# Nanobody recognition of a protocadherin gamma-C4 cadherin domain

The target is a cadherin domain of human protocadherin gamma-C4: QIRYPVPEESQEGTFVGNVAQDFLLDTDSLSARRLQVAGEVNQRHFRVDLDSGALLIKNPIDREALCGLSASCIVPLEFVTEGPLEMYRAEVEIVDVNDHAPRF

The starting binder is a nanobody (VHH): DVQLVESGGGLVQPGGSLRLSCAASGFTSSIYAEGWFRQAPGKEREFIGSIFVESGSTFYAVSEKGRFTISRDNSKNTLYLQMNSLRPEDTAVYYCAALLRSSSTNLFDYWGQGTLVTVSS

Predicted complex (target, then binder):
């Protein structure tokens, strides 16, 4: 199971990982096969660059809005290709950027 | 034994609505994703859309024009296809399919026997 760590509030365009490479997909076919993220929520935050297979941040992720106050924020991330229809799965770990509170 | 059973097909007039069900039973591994397909006479099987069971994420074929909605009742292990604004070209046998979390492939491995939908005056 592939897992991508992502800092919360990462800006638009931040590189997450190369999903085409990790799924062993031919980058020349990504556009024709419409490799994309499934689900409206995940499509709001992530997109796939069809020229390279890069998974990119589309909108910054608010860790608390997505996972509340949980110590762990791991979100399933599903991908679909057509022609033929294939389904791929990964996880994203949303890392709290404020995890370094002062120590006394 | 693993089974997918579609139901709810029948004759409906153009512009009408129909809700299809797919009951799943006998699985020894959790279902990761389920989908709806259809096949009209003399045509290739066509993907309609799918749902990922745990996340609830859906994905619809490009050809889908927003008339069909996929949902799932996980407590009943049942997949649904709500079809609205039906047209004669929607006439087909509708199939559900499943991909188990334990599968070694990324393709739907389990298929129902199908339910016939006829859209005609």
């Amino acid at each position: 199971q592939i897992r991508y760590p992502v800092p919360e509030e990462s800006q638009e365009g931040t590189f997450v990982g190369n999903v085409a490479q990790d799924f062993l997909l031919d980058t020349d076919s990504l556009s024709a096969r419409r490799l994309q993220v499934a689900g409206e929520v995940n499509q709001r935050h992530f997109r796939v660059d069809l020229d390279s297979g890069a998974l990119l941040i589309k909108n910054p992720i608010d860790r608390e809005a997505l996972c509340g106050l949980s110590a762990s924020c791991i979100v399933p991330l599903e991908f679909v290709t057509e022609g033929p229809l294939e389904m791929y799965r990964a996880e994203v770990e949303i890392v709290d950027v404020n995890d370094h509170a002062p120590r006394f | 034994d693993v089974q997918l059973v579609e139901s709810g097909g029948g004759l409906v007039q153009p512009g009408g609505s129909l809700r299809l069900s797919c009951a799943a039973s006998g699985f020894t591994s959790s279902i990761y994703a389920e989908g709806w397909f259809r096949q009209a006479p003399g045509k290739e099987r066509e993907f309609i859309g799918s749902i990922f069971v745990e996340s609830g994420s859906t994905f619809y074929a490009v050809s889908e024009k927003g008339r069909f909605t996929i949902s799932r009742d996980n407590s009943k292990n049942t997949l649904y296809l709500q079809m609205n604004s039906l047209r004669p070209e929607d006439t087909a046998v509708y199939y559900c399919a499943a991909l188990l979390r334990s599968s070694s492939t990324n393709l739907f491995d389990y298929w129902g026997q199908g339910t016939l939908v006829t859209v005609s005056s």

The site lies mostly on target strands, where nonpolar A38, V80 and M87 sit near charged E78 and R89, with L85 on an adjoining loop. The nanobody's CDR2 covers target A38, E78 and V80, its CDR3 runs along target L85 to R89, and CDR1 and the framework add further contacts.

All structures and changes in binding described here come from computation, not experiment. Each variant is compared with the parent sequence, the best design up to that point. Numbering is sequential along each chain and follows no antibody scheme. Residues belong to the nanobody unless marked as the target's.

## 1. L99I

L99 in CDR3 rests against target M87. Changing it to isoleucine leaves predicted binding essentially unchanged. I99 reaches the same methionine, which suggests that either branching pattern fits. The parent sequence keeps leucine.

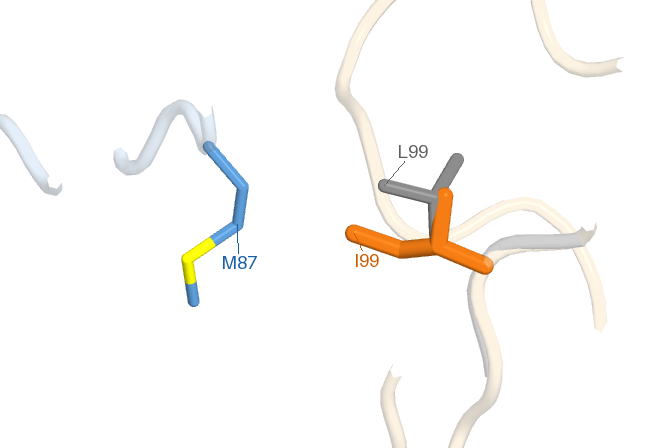
L99I beside target M87, with the old side chain gray, the new one orange and the target blue. Throughout, dashed lines are the polar contacts of just the one model drawn; the description keeps to bonds found in a majority of the models.

## 2. S55R, S103G and N106F

S55 in CDR2 hydrogen-bonds to target E78. In CDR3, S103 grazes target R89, while N106 contacts target M87 and Y88 and pairs its backbone with that of the methionine. Together, the mutations are predicted to impair binding severely. The variant cannot be placed reliably on the target, and no single mutation can be blamed.

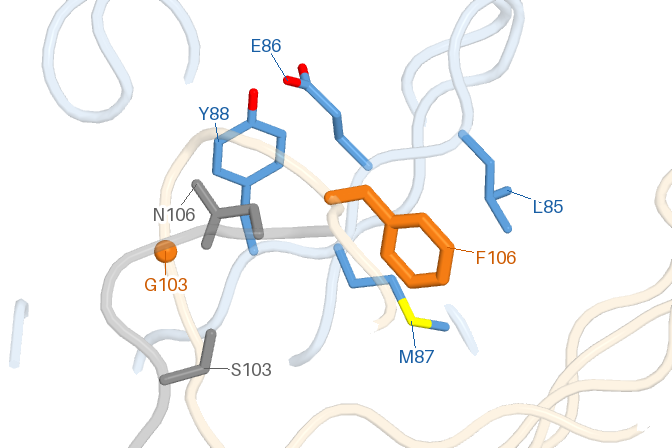
N106F and S103G laid onto the parent's pose, near target L85 to Y88.

## 3. F52Y, S55H and N106S

F52 in CDR2 sits among target A38, E78, V80 and M87. It changes here along with S55, the partner of target E78, and N106, which lies against target M87 and Y88. The combination is computed to be highly unfavorable. No dependable binding geometry emerges, and the individual effects cannot be separated.

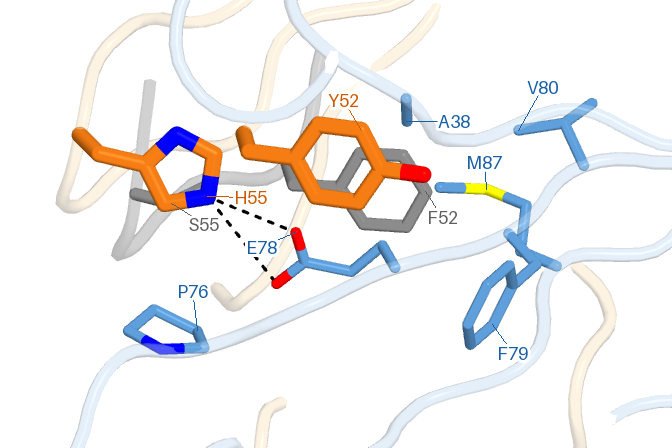
F52Y and S55H with target A38, P76, E78, V80 and M87.

## 4. Y32W, A33I and T58S

In CDR1, Y32 touches target R89 and A33 touches target M87, while T58 in CDR2 shares a backbone hydrogen bond with target G39. The variant underperforms badly in silico, and its placement is uncertain. The larger CDR1 side chains may crowd the interface, although T58S could also contribute.

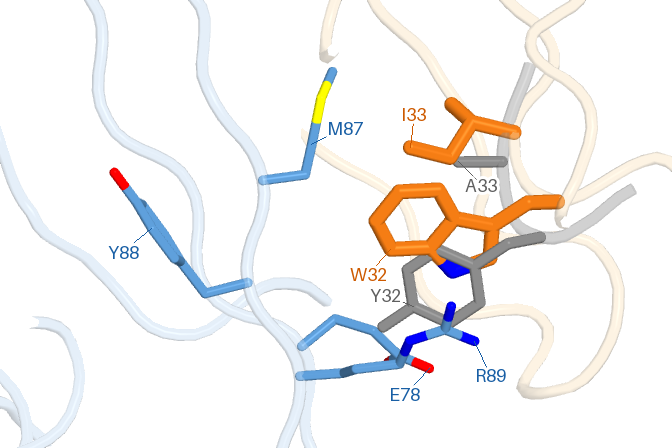
Y32W and A33I with target E78, M87, Y88 and R89.

## 5. S55N

This mutation replaces only the serine that hydrogen-bonds to target E78. The modelled interaction gets weaker, and the complex is poorly defined. Asparagine can also donate a hydrogen bond, but its longer reach may not suit the spacing here.

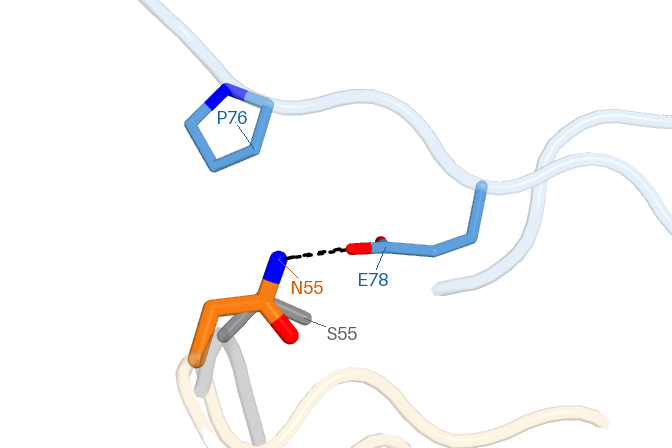
S55N near target P76 and E78.

## 6. F52Y

Tyrosine adds a hydroxyl to the ring lodged among target A38, E78, V80 and M87. This alone is predicted to destabilize the complex greatly. No trustworthy structure results, but a snug, largely nonpolar site would plausibly have trouble accommodating the extra polar group.

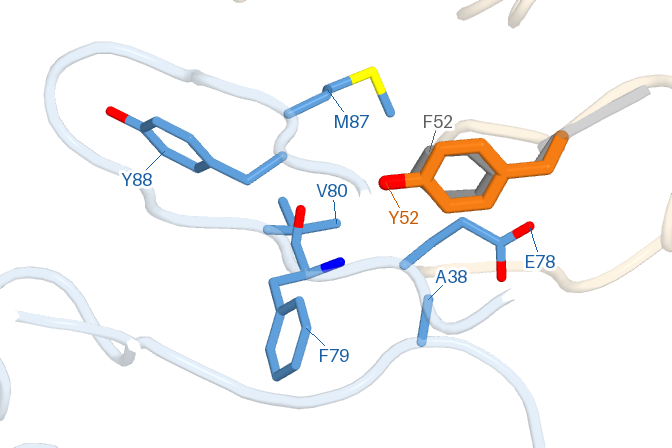
F52Y laid onto the parent's pose, amid target A38, E78, V80 and M87.

## 7. N106G

Glycine removes the side chain from a residue that contacts target M87 and Y88 and pairs with the target backbone. The mutation is computed to be unfavorable, and the binding mode becomes uncertain. Glycine can still form backbone hydrogen bonds, so lost packing or greater loop flexibility may be responsible.

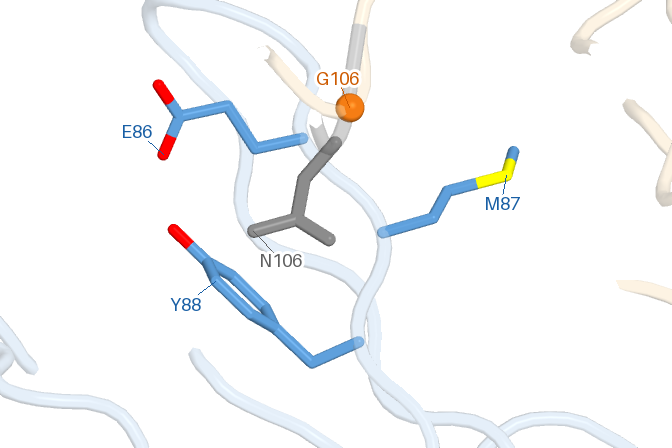
N106G beside target E86, M87 and Y88.

## 8. L99T

The leucine against target M87 becomes a smaller, more polar threonine. This variant outperforms the parent sequence in silico and takes its place.

T99 makes no persistent target contact. Elsewhere, framework V62 gains a backbone hydrogen bond to target E82, and L107 settles against target L85 and M87. However, R101 loses its backbone hydrogen bond to target R89, and N106 lets go of target M87. CDR3 may be reseating, but this mixed exchange does not clearly explain the gain.

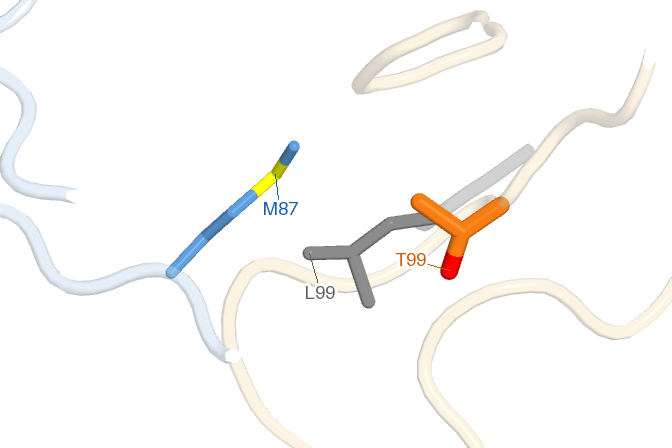
L99T beside target M87.

## 9. S57N

S57 in CDR2 touches target A38 and hydrogen-bonds to target E78. With asparagine, the modelled interaction gets much stronger. N57 preserves these contacts and also packs against target G39 and E78, while S55 now meets target P76. The amide probably fills more space while still donating to the carboxylate. S57N joins L99T in the parent sequence.

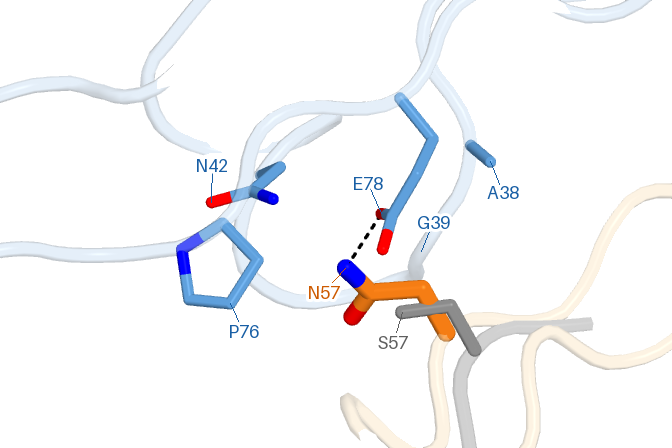
S57N with target A38, G39, N42, P76 and E78.

## 10. S55G

S55, now touching target P76 as well as bonding to target E78, is reduced to glycine. The mutation is predicted to impair binding. G55 only brushes the proline, the hydrogen bond disappears, and L107 leaves target M87. Small size alone appears insufficient without the hydroxyl.

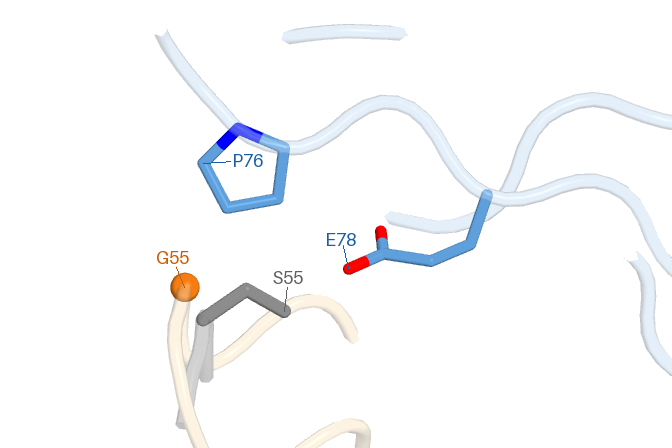
S55G near target P76 and E78.

## 11. N106R

N106, which has no lasting target contact in the current parent sequence, becomes arginine. The change is computed to be roughly neutral and is not retained. R106 also fails to engage the target, which may explain why its length and charge matter little.

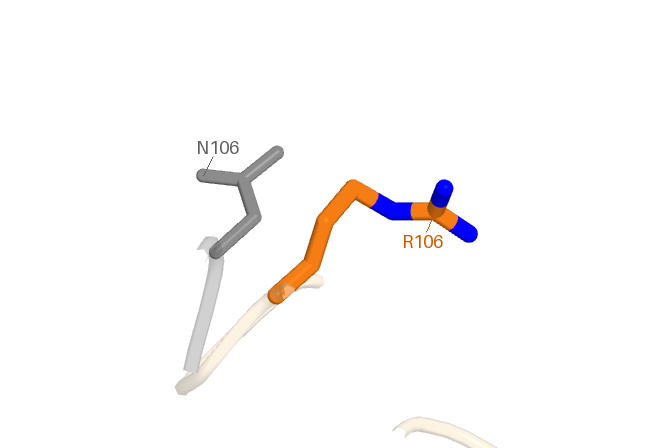
N106R, with no target residue near enough to draw.

## 12. S55F

An aromatic ring replaces the hydroxyl of S55, next to target P76 and E78. The modelled interaction gets far weaker. F55 lies against target V75 and P76 but cannot hydrogen-bond to the glutamate, and the nanobody shifts. New backbone hydrogen bonds, from L100 to target R89 and from N106 to target M87, apparently do not compensate.

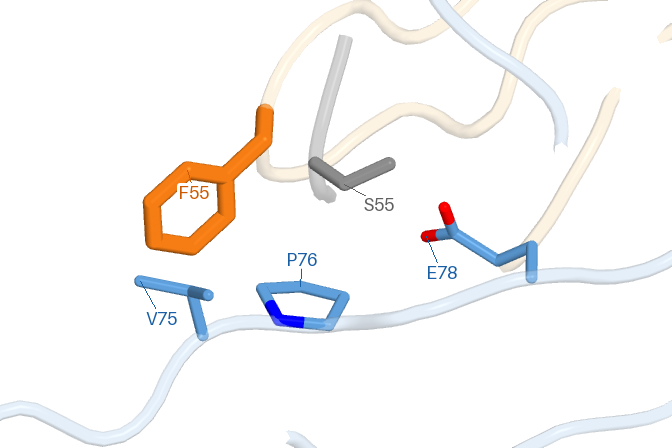
S55F with target V75, P76 and E78.

## 13. E54D, S102G and S104I

E54 in CDR2 skims target R89. In CDR3, S102 lightly touches target M87, and S104 has no regular partner. The variant underperforms in silico. None of the new residues holds a target contact, so the interface offers no clear explanation, though altered loop conformation is possible.

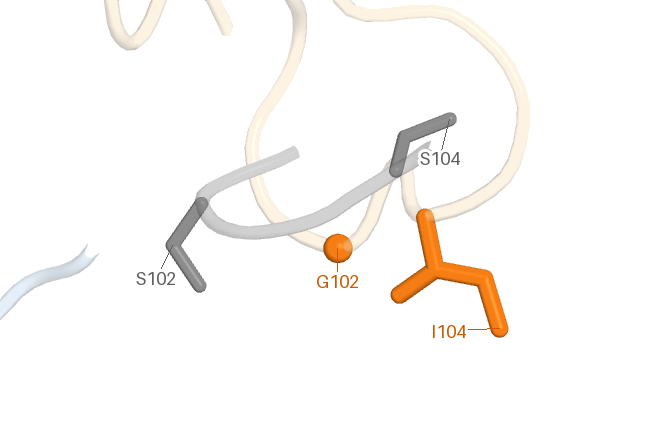
S102G and S104I, with the parent laid onto the new pose and no target residue close enough to show.

## 14. S55M

Flexible, nonpolar methionine replaces the serine that contacts target P76 and E78. A large destabilization of the complex is predicted. M55 retains the proline contact but not the hydrogen bond. N57 also stops packing against target E78, and V62 loses its bond to target E82, suggesting that the disturbance spreads beyond position 55.

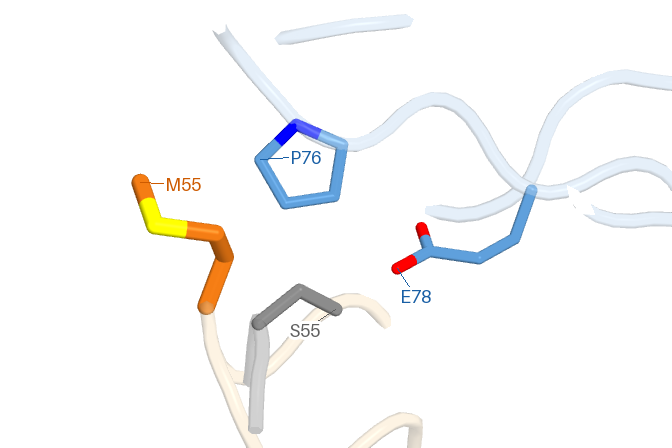
S55M near target P76 and E78.

## 15. S55H

Histidine puts a polar ring in place of the same serine, by target P76 and E78. The mutation is computed to be unfavorable. H55 touches the proline but forms no hydrogen bond to the glutamate, against which N57 no longer packs. As with asparagine at this position, a potential donor seems of little use without serine's geometry.

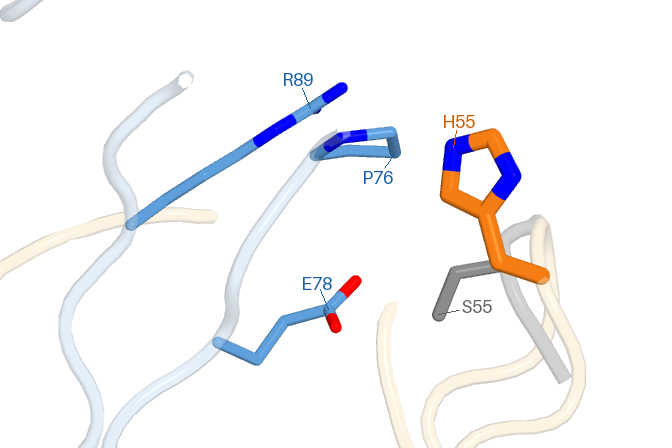
S55H with target P76, E78 and R89.

## 16. N57E

N57 nestles against target A38, G39 and E78 and hydrogen-bonds to the last. Glutamate here is predicted to impair binding sharply, leaving no well-defined complex. The likely cause is that a donor gives way to a negative charge beside the target's own carboxylate.

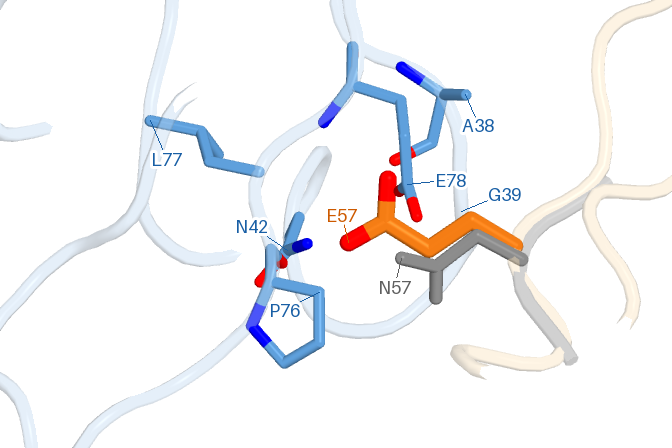
N57E laid onto the parent's pose, near target A38, G39 and E78.

## 17. F52L, S102G and F108L

F52 contacts target A38, E78, V80 and M87. In CDR3, F108 covers target L85 and M87, and S102 grazes that methionine. The variant underperforms by a wide margin in silico, with its orientation unresolved. Losing both rings may leave the nonpolar patch poorly covered, but no mutation is isolated here.

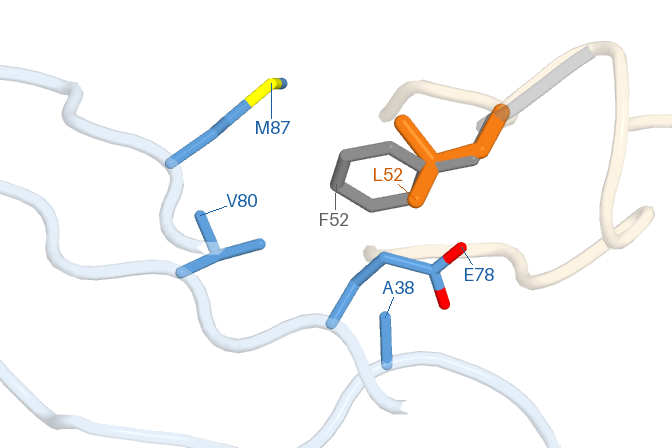
F52L laid onto the parent's pose, with target A38, E78, V80 and M87.

## 18. F52Y

Tyrosine again replaces the phenylalanine among target A38, E78, V80 and M87, now with T99 and N57 present. The result is computed to be strongly unfavorable. Y52 loses contact with target V80. N57 no longer packs against target E78, nor L107 against target L85, and V62 loses its bond to target E82. N106 gains contact with target E86, but R101 approaches the like charge of target R89. Both backgrounds suggest that the hydroxyl disturbs the ring's fit.

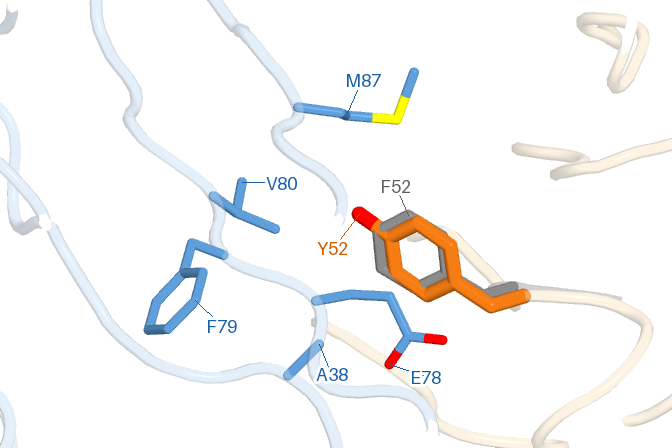
F52Y amid target A38, E78, F79, V80 and M87.

## 19. E54D, F59I and N106R

F59 in CDR2 lies across target Q36, V80 and E82. E54 only skims target R89, and N106 has no stable partner. Together, the mutations are predicted to improve binding, and all are carried forward.

I59 contacts target Q36, A38 and V80, while D54 has no persistent contact. R106 pairs with the backbone of target M87 and leans on target Y88. In the framework, F37 gains contact with target L85, F47 with target E82, and Y60 forms a backbone hydrogen bond to target Q36. L107 leaves target M87. The smaller isoleucine may let the framework approach more closely. N106R was neutral alone, but F59I is never tested separately, so the credit belongs to the combination.

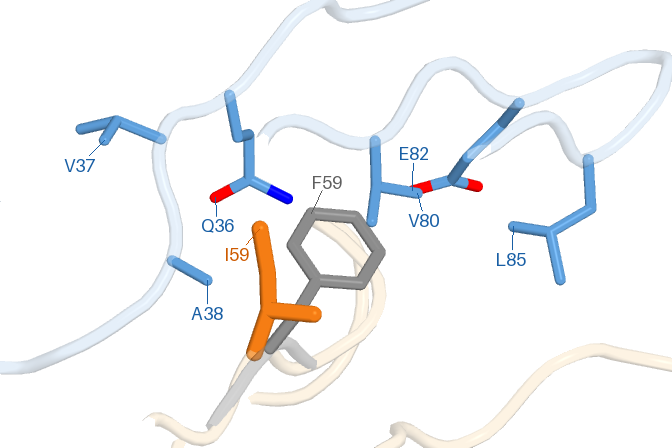
F59I with target Q36, A38, V80, E82 and L85.

## What the target wants from a binder

The best design carries E54D, S57N, F59I, L99T and N106R. It far outperforms the starting nanobody in silico, and its interface is modelled with confidence.

Its sequence is: DVQLVESGGGLVQPGGSLRLSCAASGFTSSIYAEGWFRQAPGKEREFIGSIFVDSGNTIYAVSEKGRFTISRDNSKNTLYLQMNSLRPEDTAVYYCAATLRSSSTRLFDYWGQGTLVTVSS

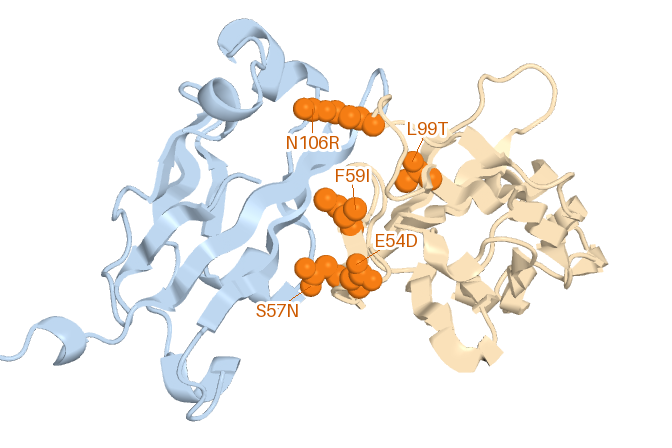
The final complex, with the target pale blue, the nanobody pale orange and the mutated side chains as orange spheres.

The predictions favor compact, neutral hydrogen-bond donors around target E78: serine at position 55 and asparagine at 57. Beside them, they favor phenylalanine at 52, against target A38, V80 and M87. F108 and framework F37 and F47 extend the nonpolar cover over target L85.

Backbone hydrogen bonds from T58, Y60, V62 and R106 help complete the modelled interface. Threonine is favored over leucine at 99, and it touches target M87 in the final complex. Isoleucine at 59 and arginine at 106 are favored as part of a set with D54.

The predictions argue against replacing S55, whether by glycine or by the larger residues tried, and against a hydroxyl on F52, a negative charge at 57 or, in the starting design, glycine at 106. Bulkier CDR1 residues and leucines at 52 and 108 also look unfavorable, although that evidence comes only from combined mutations.